Nanobody variants against a bacterial DUF1048 protein

The target was a bacterial protein containing a DUF1048 domain, and the sequence used may represent just one domain of it.

Target sequence: MNGKREWRSLEKRAKVLPHDYKVAYDEIKQYIWKSSGVSTIDVFKFLLDMFEEGAASNKKVLDITGSDVAAFCDELVRGEQSYFEDCRKKLNKNIAKKLDK

The site was mostly helical, mixing hydrophobic side chains with charged ones, many of them acidic. The binder was a 124-residue nanobody, which approached it with its CDR loops.

Starting nanobody: QVQLVESGGGLVQAGDSLRVSCAGSGFIFILYIMGWFRQAPGKEREFVASIKFFSTTEYADSVRGRFTISRDNAESMMYLQMNSLKPEDTAVYYCAAVRARPGTLLYPEDVQYWGQGTQVTVSS

Here is the predicted structure of the unmutated complex.
């Protein structure tokens, strides 16, 4: 199981973010844990990719999230759920086609 | 609710420059890989360029060095600056969007939202 190493790697990436980005990352992490109960590592990988590029490009945190940070977070979580649903549909379709149903 | 609207197409001479724009609404713009495809009469729609987040870009070999894709996330706008235009660049140019994920590339079969297209015609 490589999940422990991936989480540790994400936390190391977050620790070296500029201050405002680190504060936002920590607050968003708490919000997602409290509001959704879902903790997929891919959501946080995506978030860190955006924050790292934003910081390197001298963007402010709110340039990424907009002023409604909660709506941004809700969309991050919703997009992950929609992706899994699309994957389920593709599996069913491909099986049906291959079995000539 | 989601809309992508292209503008800025037109008729130009070979060697000219042209800038086309795409306005997005109804979604959180930065969460999407945005891109341009084009389709000439009788041909398949082909990839032109894509941009993720702020400045992570990809270009088709046929346009690399001549075209520049950019985005303004605050205004929900994407642009394609087309320099040194050639008659073979003549096509309808389509704005495209797909939800960004780790490792996602912009393939036409995965595009979630298409614009209506804007005609670019380059005469010799």
């Amino acid at each position: 199981m490589n999940g422990k190493r991936e989480w540790r790697s994400l936390e190391k990436r977050a620790k070296v973010l500029p201050h405002d980005y680190k504060v936002a990352y920590d607050e968003i992490k708490q919000y997602i844990w409290k509001s959704s109960g879902v903790s997929t590592i891919d959501v946080f990988k995506f978030l860190l990719d955006m924050f790292e590029e934003g910081a390197a490009s001298n963007k402010k945190v709110l340039d990424i999230t907009g002023s409604d940070v909660a709506a941004f977070c809700d969309e991050l979580v919703r997009g992950e759920q929609s992706y899994f649903e699309d994957c389920r549909k593709k599996l069913n379709k491909n099986i049906a086609k291959k079995l000539d149903k | 609710q989601v809309q992508l609207v292209e503008s800025g197409g037109g008729l130009v001479q070979a060697g000219d420059s042209l800038r086309v724009s795409c306005a997005g609404s109804g979604f959180i713009f930065i969460l999407y890989i945005m891109g341009w495809f084009r389709q000439a009469p009788g041909k398949e729609r082909e990839f032109v360029a894509s941009i993720k987040f702020f400045s992570t870009t990809e270009y088709a070999d046929s346009v690399r060095g001549r075209f520049t894709i950019s985005r303004d996330n605050a205004e929900s706008m994407m642009y394609l600056q087309m320099n040194s235009l050639k008659p073979e660049d003549t096509a309808v140019y389509y704005c495209a969007a797909v939800r960004a994920r780790p490792g996602t590339l912009l393939y036409p079969e995965d595009v979630q939202y298409w614009g209506q297209g804007t005609q670019v015609t380059v005469s010799s």

Residues are numbered sequentially along each chain, not by an antibody scheme. Every structure and outcome here was computed, with nothing measured in a laboratory. Each variant was made from the best design so far, called the template, and compared with it. Replacements always refer to the nanobody.

1. Phe53Tyr added a hydroxyl to a CDR2 ring that lay against target Phe46, Asp49, Met50 and Glu53. There was reason to expect that binding would be neither stronger nor weaker. Tyrosine kept those contacts and hydrogen-bonded to Asp49, perhaps only repaying the cost of taking its hydroxyl out of water. The template stayed.

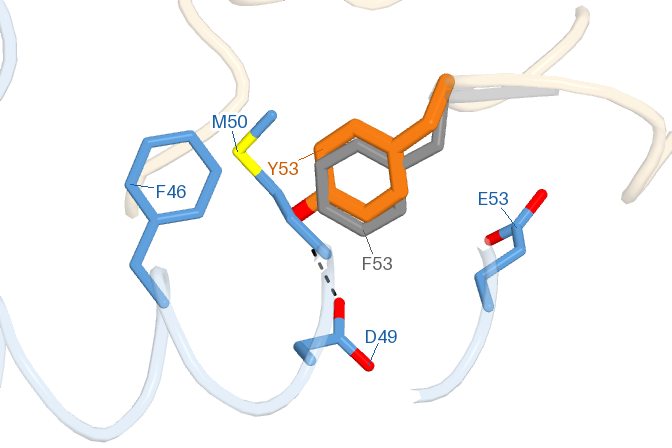
Phe53Tyr beside target Phe46, Asp49, Met50 and Glu53, with the old side chain gray, the new one orange and target residues blue. Dashes in these pictures mark polar contacts in a single prediction; a bond that most other predictions lack is treated as absent in the text.

2. Ile30Ser shortened a CDR1 side chain that rested on target Ile64. For this variant, the interface was predicted to bind worse, and the replacement was dropped. No reliable complex emerged, but a small polar residue plausibly could not supply the hydrophobic contact.

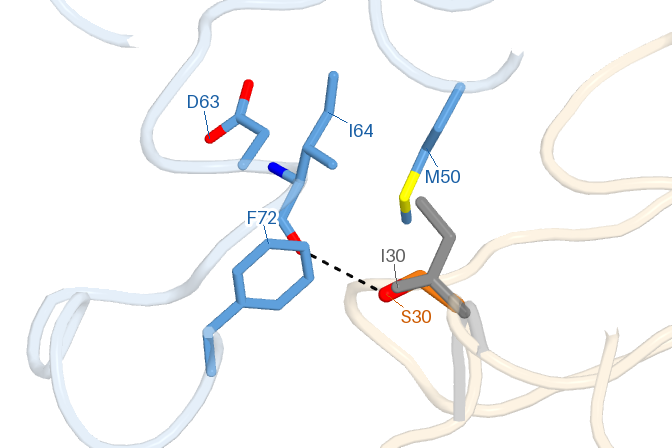
Ile30Ser with target Met50, Asp63, Ile64 and Phe72.

3. Leu31Met altered a CDR1 residue nestled among target Phe46, Met50, Phe72 and Glu75. Under this replacement, predicted strength held steady, so leucine remained. Methionine traded Met50 for Leu76, suggesting that either hydrophobic side chain could fill this space.

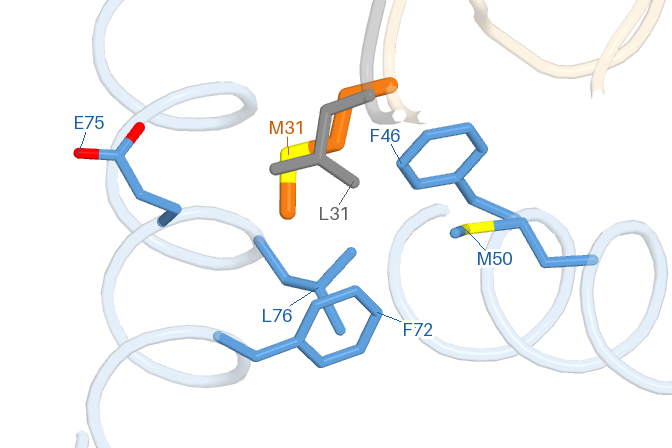
Leu31Met with target Phe46, Met50, Phe72, Glu75 and Leu76.

4. Phe53Tyr returned alongside Ala100Trp, which enlarged a CDR3 residue touching target Phe46. There was reason to expect little change in binding, and neither was kept. Tryptophan reached target Lys45 as well, and nanobody Arg99 gained contacts with target Phe46 and Leu76, but nanobody Arg101 lost its salt bridge to target Glu80. Gains and losses may have cancelled.

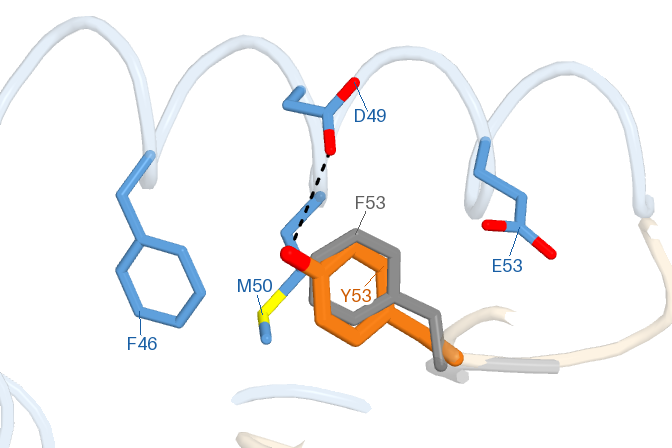
Phe53Tyr with target Phe46, Asp49, Met50 and Glu53.

5. Phe53Tyr was next paired with Lys52Ser, at a CDR2 lysine that only grazed target Glu53. This variant was predicted to bind worse, gave no dependable pose and was set aside. Since tyrosine alone had been neutral, Lys52Ser was the likelier cause, perhaps because it removed a positive charge near an acidic surface.

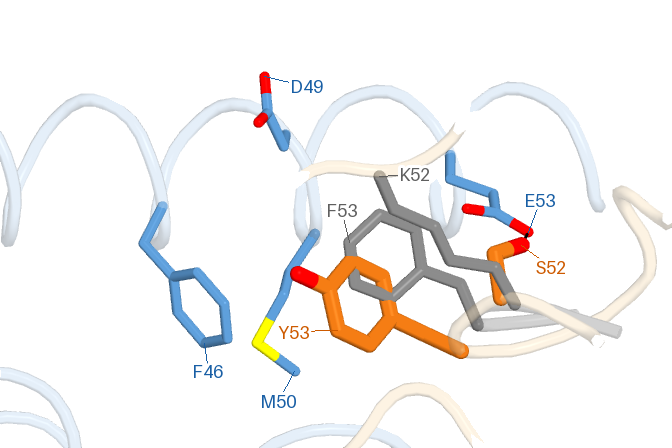
Lys52Ser and Phe53Tyr with target Phe46, Asp49, Met50 and Glu53.

6. Arg101Ala removed a CDR3 side chain that formed a salt bridge with target Glu80 and leaned on Tyr83. The modelled interface became neither stronger nor weaker, leaving the template unchanged. Alanine touched target Phe46 instead, so the salt bridge seemed dispensable in this setting.

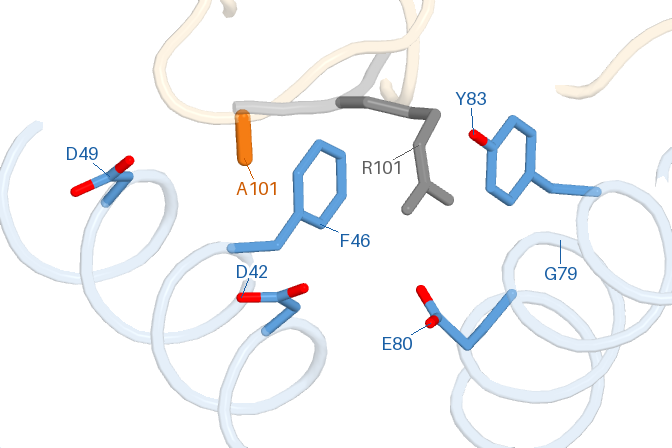
Arg101Ala with target Asp42, Phe46, Glu80 and Tyr83.

7. Ile30Asn put an amide in place of the side chain touching target Ile64. There was reason to expect weaker binding, and isoleucine stayed. As with serine, the complex could not be modelled with confidence. Asparagine is close to isoleucine in size, so polarity was probably the trouble.

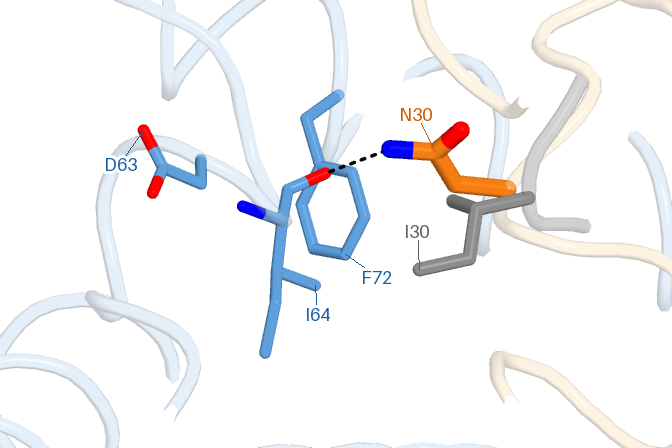
Ile30Asn with target Asp63, Ile64 and Phe72.

8. Phe53Gly removed the ring lying over target Phe46 and Met50, while Arg99Asn replaced a CDR3 arginine that hydrogen-bonded to the backbone of target Glu75 but sat near positively charged Arg78. The variant was predicted to bind no differently and was not adopted. Both new residues made only marginal contact, while CDR1 gained contacts with target Phe72, Glu75 and Leu76. These, or relief of charge repulsion, may have offset the missing ring.

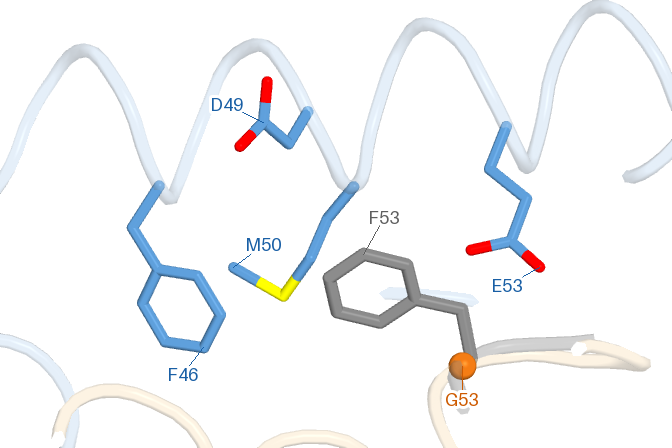
Phe53Gly with target Phe46, Asp49, Met50 and Glu53.

9. Phe53Asn exchanged the same ring for a small amide. Under this replacement, the interface was predicted to weaken, and no trustworthy pose was found. Since glycine had been tolerated, albeit with a second replacement, placing an amide against target Phe46 and Met50 may have mattered more than losing bulk. Phenylalanine stayed.

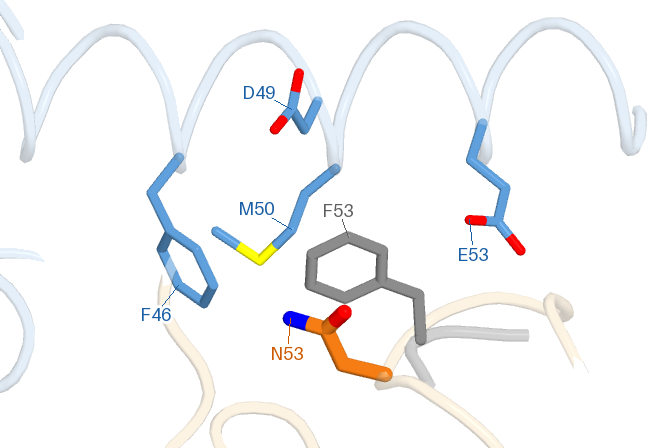
Phe53Asn laid onto the template's pose, with target Phe46, Asp49, Met50 and Glu53.

10. Ser55Tyr enlarged a CDR2 residue that had a backbone hydrogen bond with target Glu53. There was reason to expect stronger binding, and this variant became the template. Tyrosine kept the bond and laid its ring against target Glu53 and Ala56. The added surface probably outweighed a lost contact between nanobody Leu31 and target Met50.

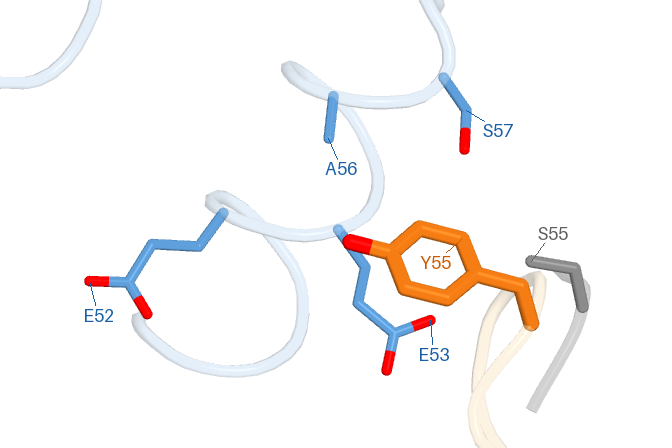
Ser55Tyr with target Glu52, Glu53, Ala56 and Ser57.

11. Tyr55Glu replaced that new ring, together with Arg99Asn at the arginine bonded to target Glu75. The interface was predicted to bind worse, and both were discarded. Each new residue merely brushed the target, and positions 54 and 55 lost their backbone bonds to target Glu53. An acid beside Glu53 was a plausible culprit, though it was not tested alone.

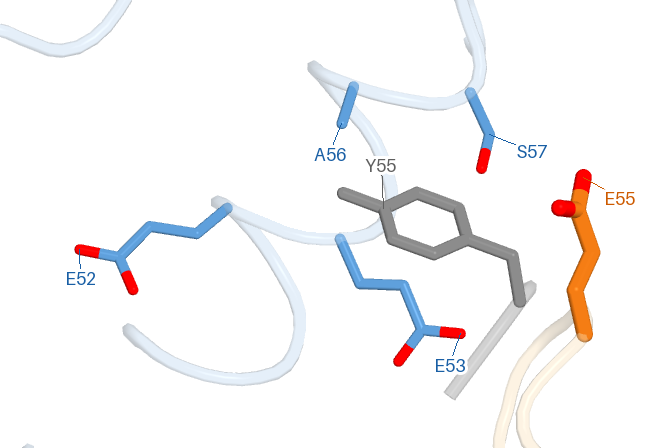
Tyr55Glu with target Glu52, Glu53, Ala56 and Ser57.

12. Phe53Arg and Pro102Arg, the latter in CDR3, replaced two residues that both touched target Phe46. Under this pair, the interface was predicted to become far weaker, with no credible pose, so the template stood. Long charged side chains may have suited that hydrophobic patch poorly, and losing proline may have loosened the loop, but the effects could not be separated.

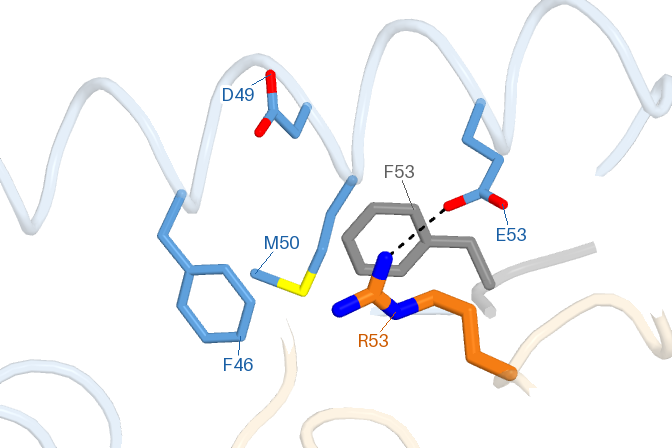
Phe53Arg with target Phe46, Asp49, Met50 and Glu53.

13. Ala100Ser added a hydroxyl to the methyl group touching target Phe46. There was reason to expect weaker binding, and alanine was retained. Serine hardly reached Phe46, and nanobody Pro102 lost touch with it too, despite small contact gains in the other loops. With tryptophan tolerated earlier, polarity seemed a likelier problem than size.

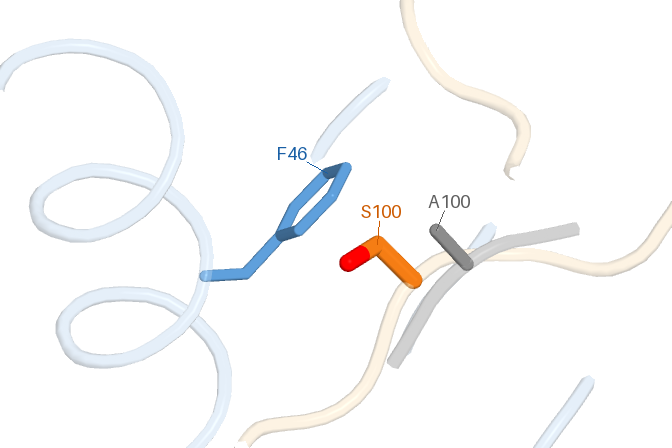
Ala100Ser with target Phe46.

14. Arg99Thr shortened the residue bonded to the backbone of target Glu75 and lying near Arg78. This variant was predicted to bind better and became the template. Threonine only skimmed target Phe46 and Gly79, nanobody Pro102 shifted from target Phe46 to Tyr83, and nanobody Ile30 slipped off target Ile64. The contacts offered no clear explanation. Less repulsion from Arg78 was possible, although the pairs containing uncharged Asn99 had shown no gain.

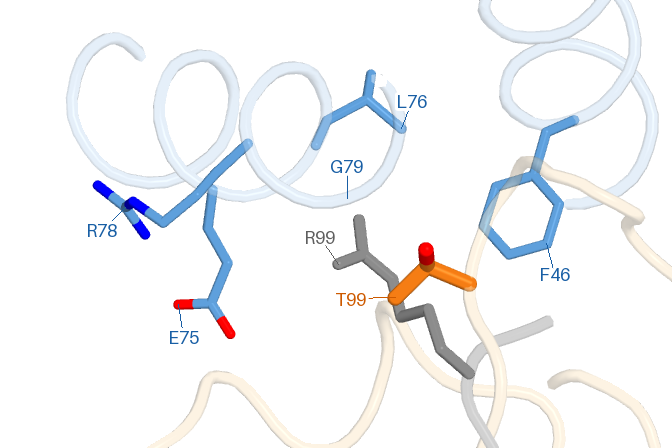
Arg99Thr with target Phe46, Glu75, Arg78 and Gly79.

15. Arg101Phe replaced an arginine that by now formed salt bridges with target Asp42 and Glu80 and touched Tyr83 and Phe84. The interface was predicted to become far weaker, no convincing complex formed, and arginine stayed. Alanine had been tolerated in an earlier template, so either the charge had grown more important or a rigid hydrophobic ring fitted badly among the acids.

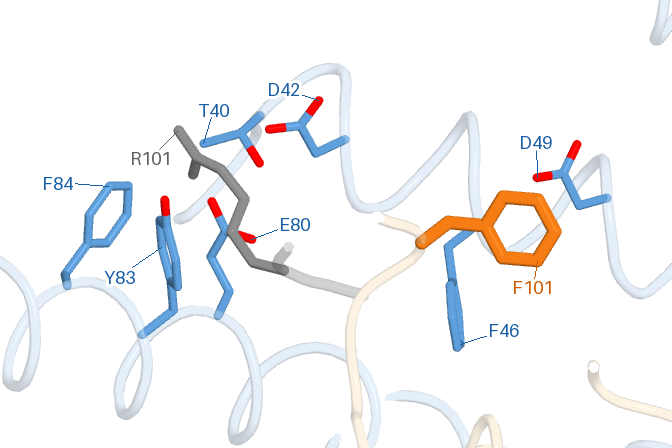
Arg101Phe laid onto the template's pose, with target Asp42, Glu80, Tyr83 and Phe84.

16. Ile28Thr changed a CDR1 residue that touched target Phe72 and Glu75, with a backbone bond to the latter. Lys52Arg accompanied it, at a lysine now salt-bridged to target Asp49. There was reason to expect stronger binding, and both were kept. Threonine added a hydrogen bond to Glu75, while arginine bridged both Asp49 and Glu53. CDR3 also shifted, with Ala100 moving from target Phe46 to Glu80 and Arg101 losing its Glu80 salt bridge. Better pairing with the acids probably helped, but neither replacement could be credited alone.

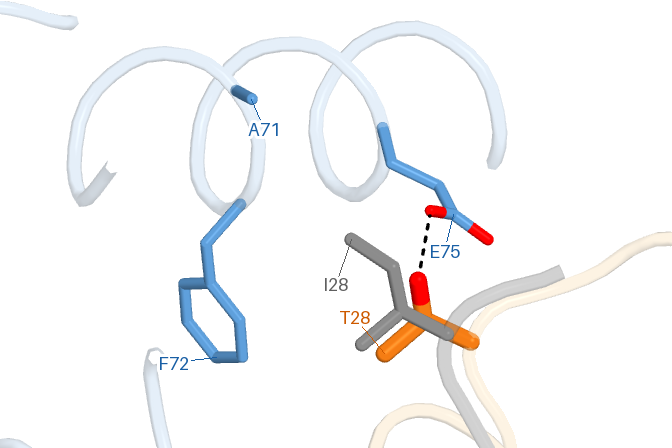
Ile28Thr with target Ala71, Phe72 and Glu75.

That variant was the best overall, carrying Ile28Thr, Lys52Arg, Ser55Tyr and Arg99Thr. Its interface was modelled with confidence, and it was predicted to bind far better than the starting nanobody.

Final nanobody: QVQLVESGGGLVQAGDSLRVSCAGSGFTFILYIMGWFRQAPGKEREFVASIRFFYTTEYADSVRGRFTISRDNAESMMYLQMNSLKPEDTAVYYCAAVTARPGTLLYPEDVQYWGQGTQVTVSS

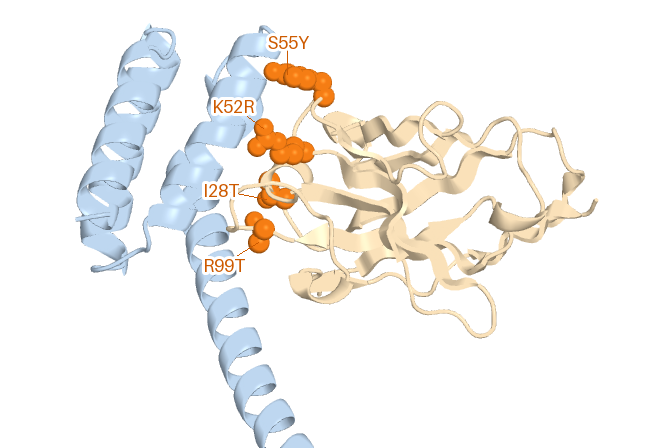
The whole final complex, with the target pale blue, the nanobody pale orange and side chains that differ from the start as orange spheres.

For this target, the predictions favored a hydrophobic center bordered by partners for its acids. In the center, nanobody Ile30 met target Ile64, leucine or methionine at 31 met Phe72, and phenylalanine or tyrosine at 53 covered Phe46 and Met50. Around it, nanobody positions 54 to 56 hydrogen-bonded to target Glu53, with a ring preferred at 55. The best design also placed Arg52 by target Asp49 and Glu53, Arg101 by Asp42, Thr28 by Glu75 and a short, uncharged threonine at 99 near Arg78.

The predictions argued against small polar residues at 30, asparagine at 53, serine at 100 and phenylalanine at 101. On the weaker evidence of paired replacements, they also discouraged removing the positive charge at 52, putting an acid at 55, or placing arginines at both 53 and 102.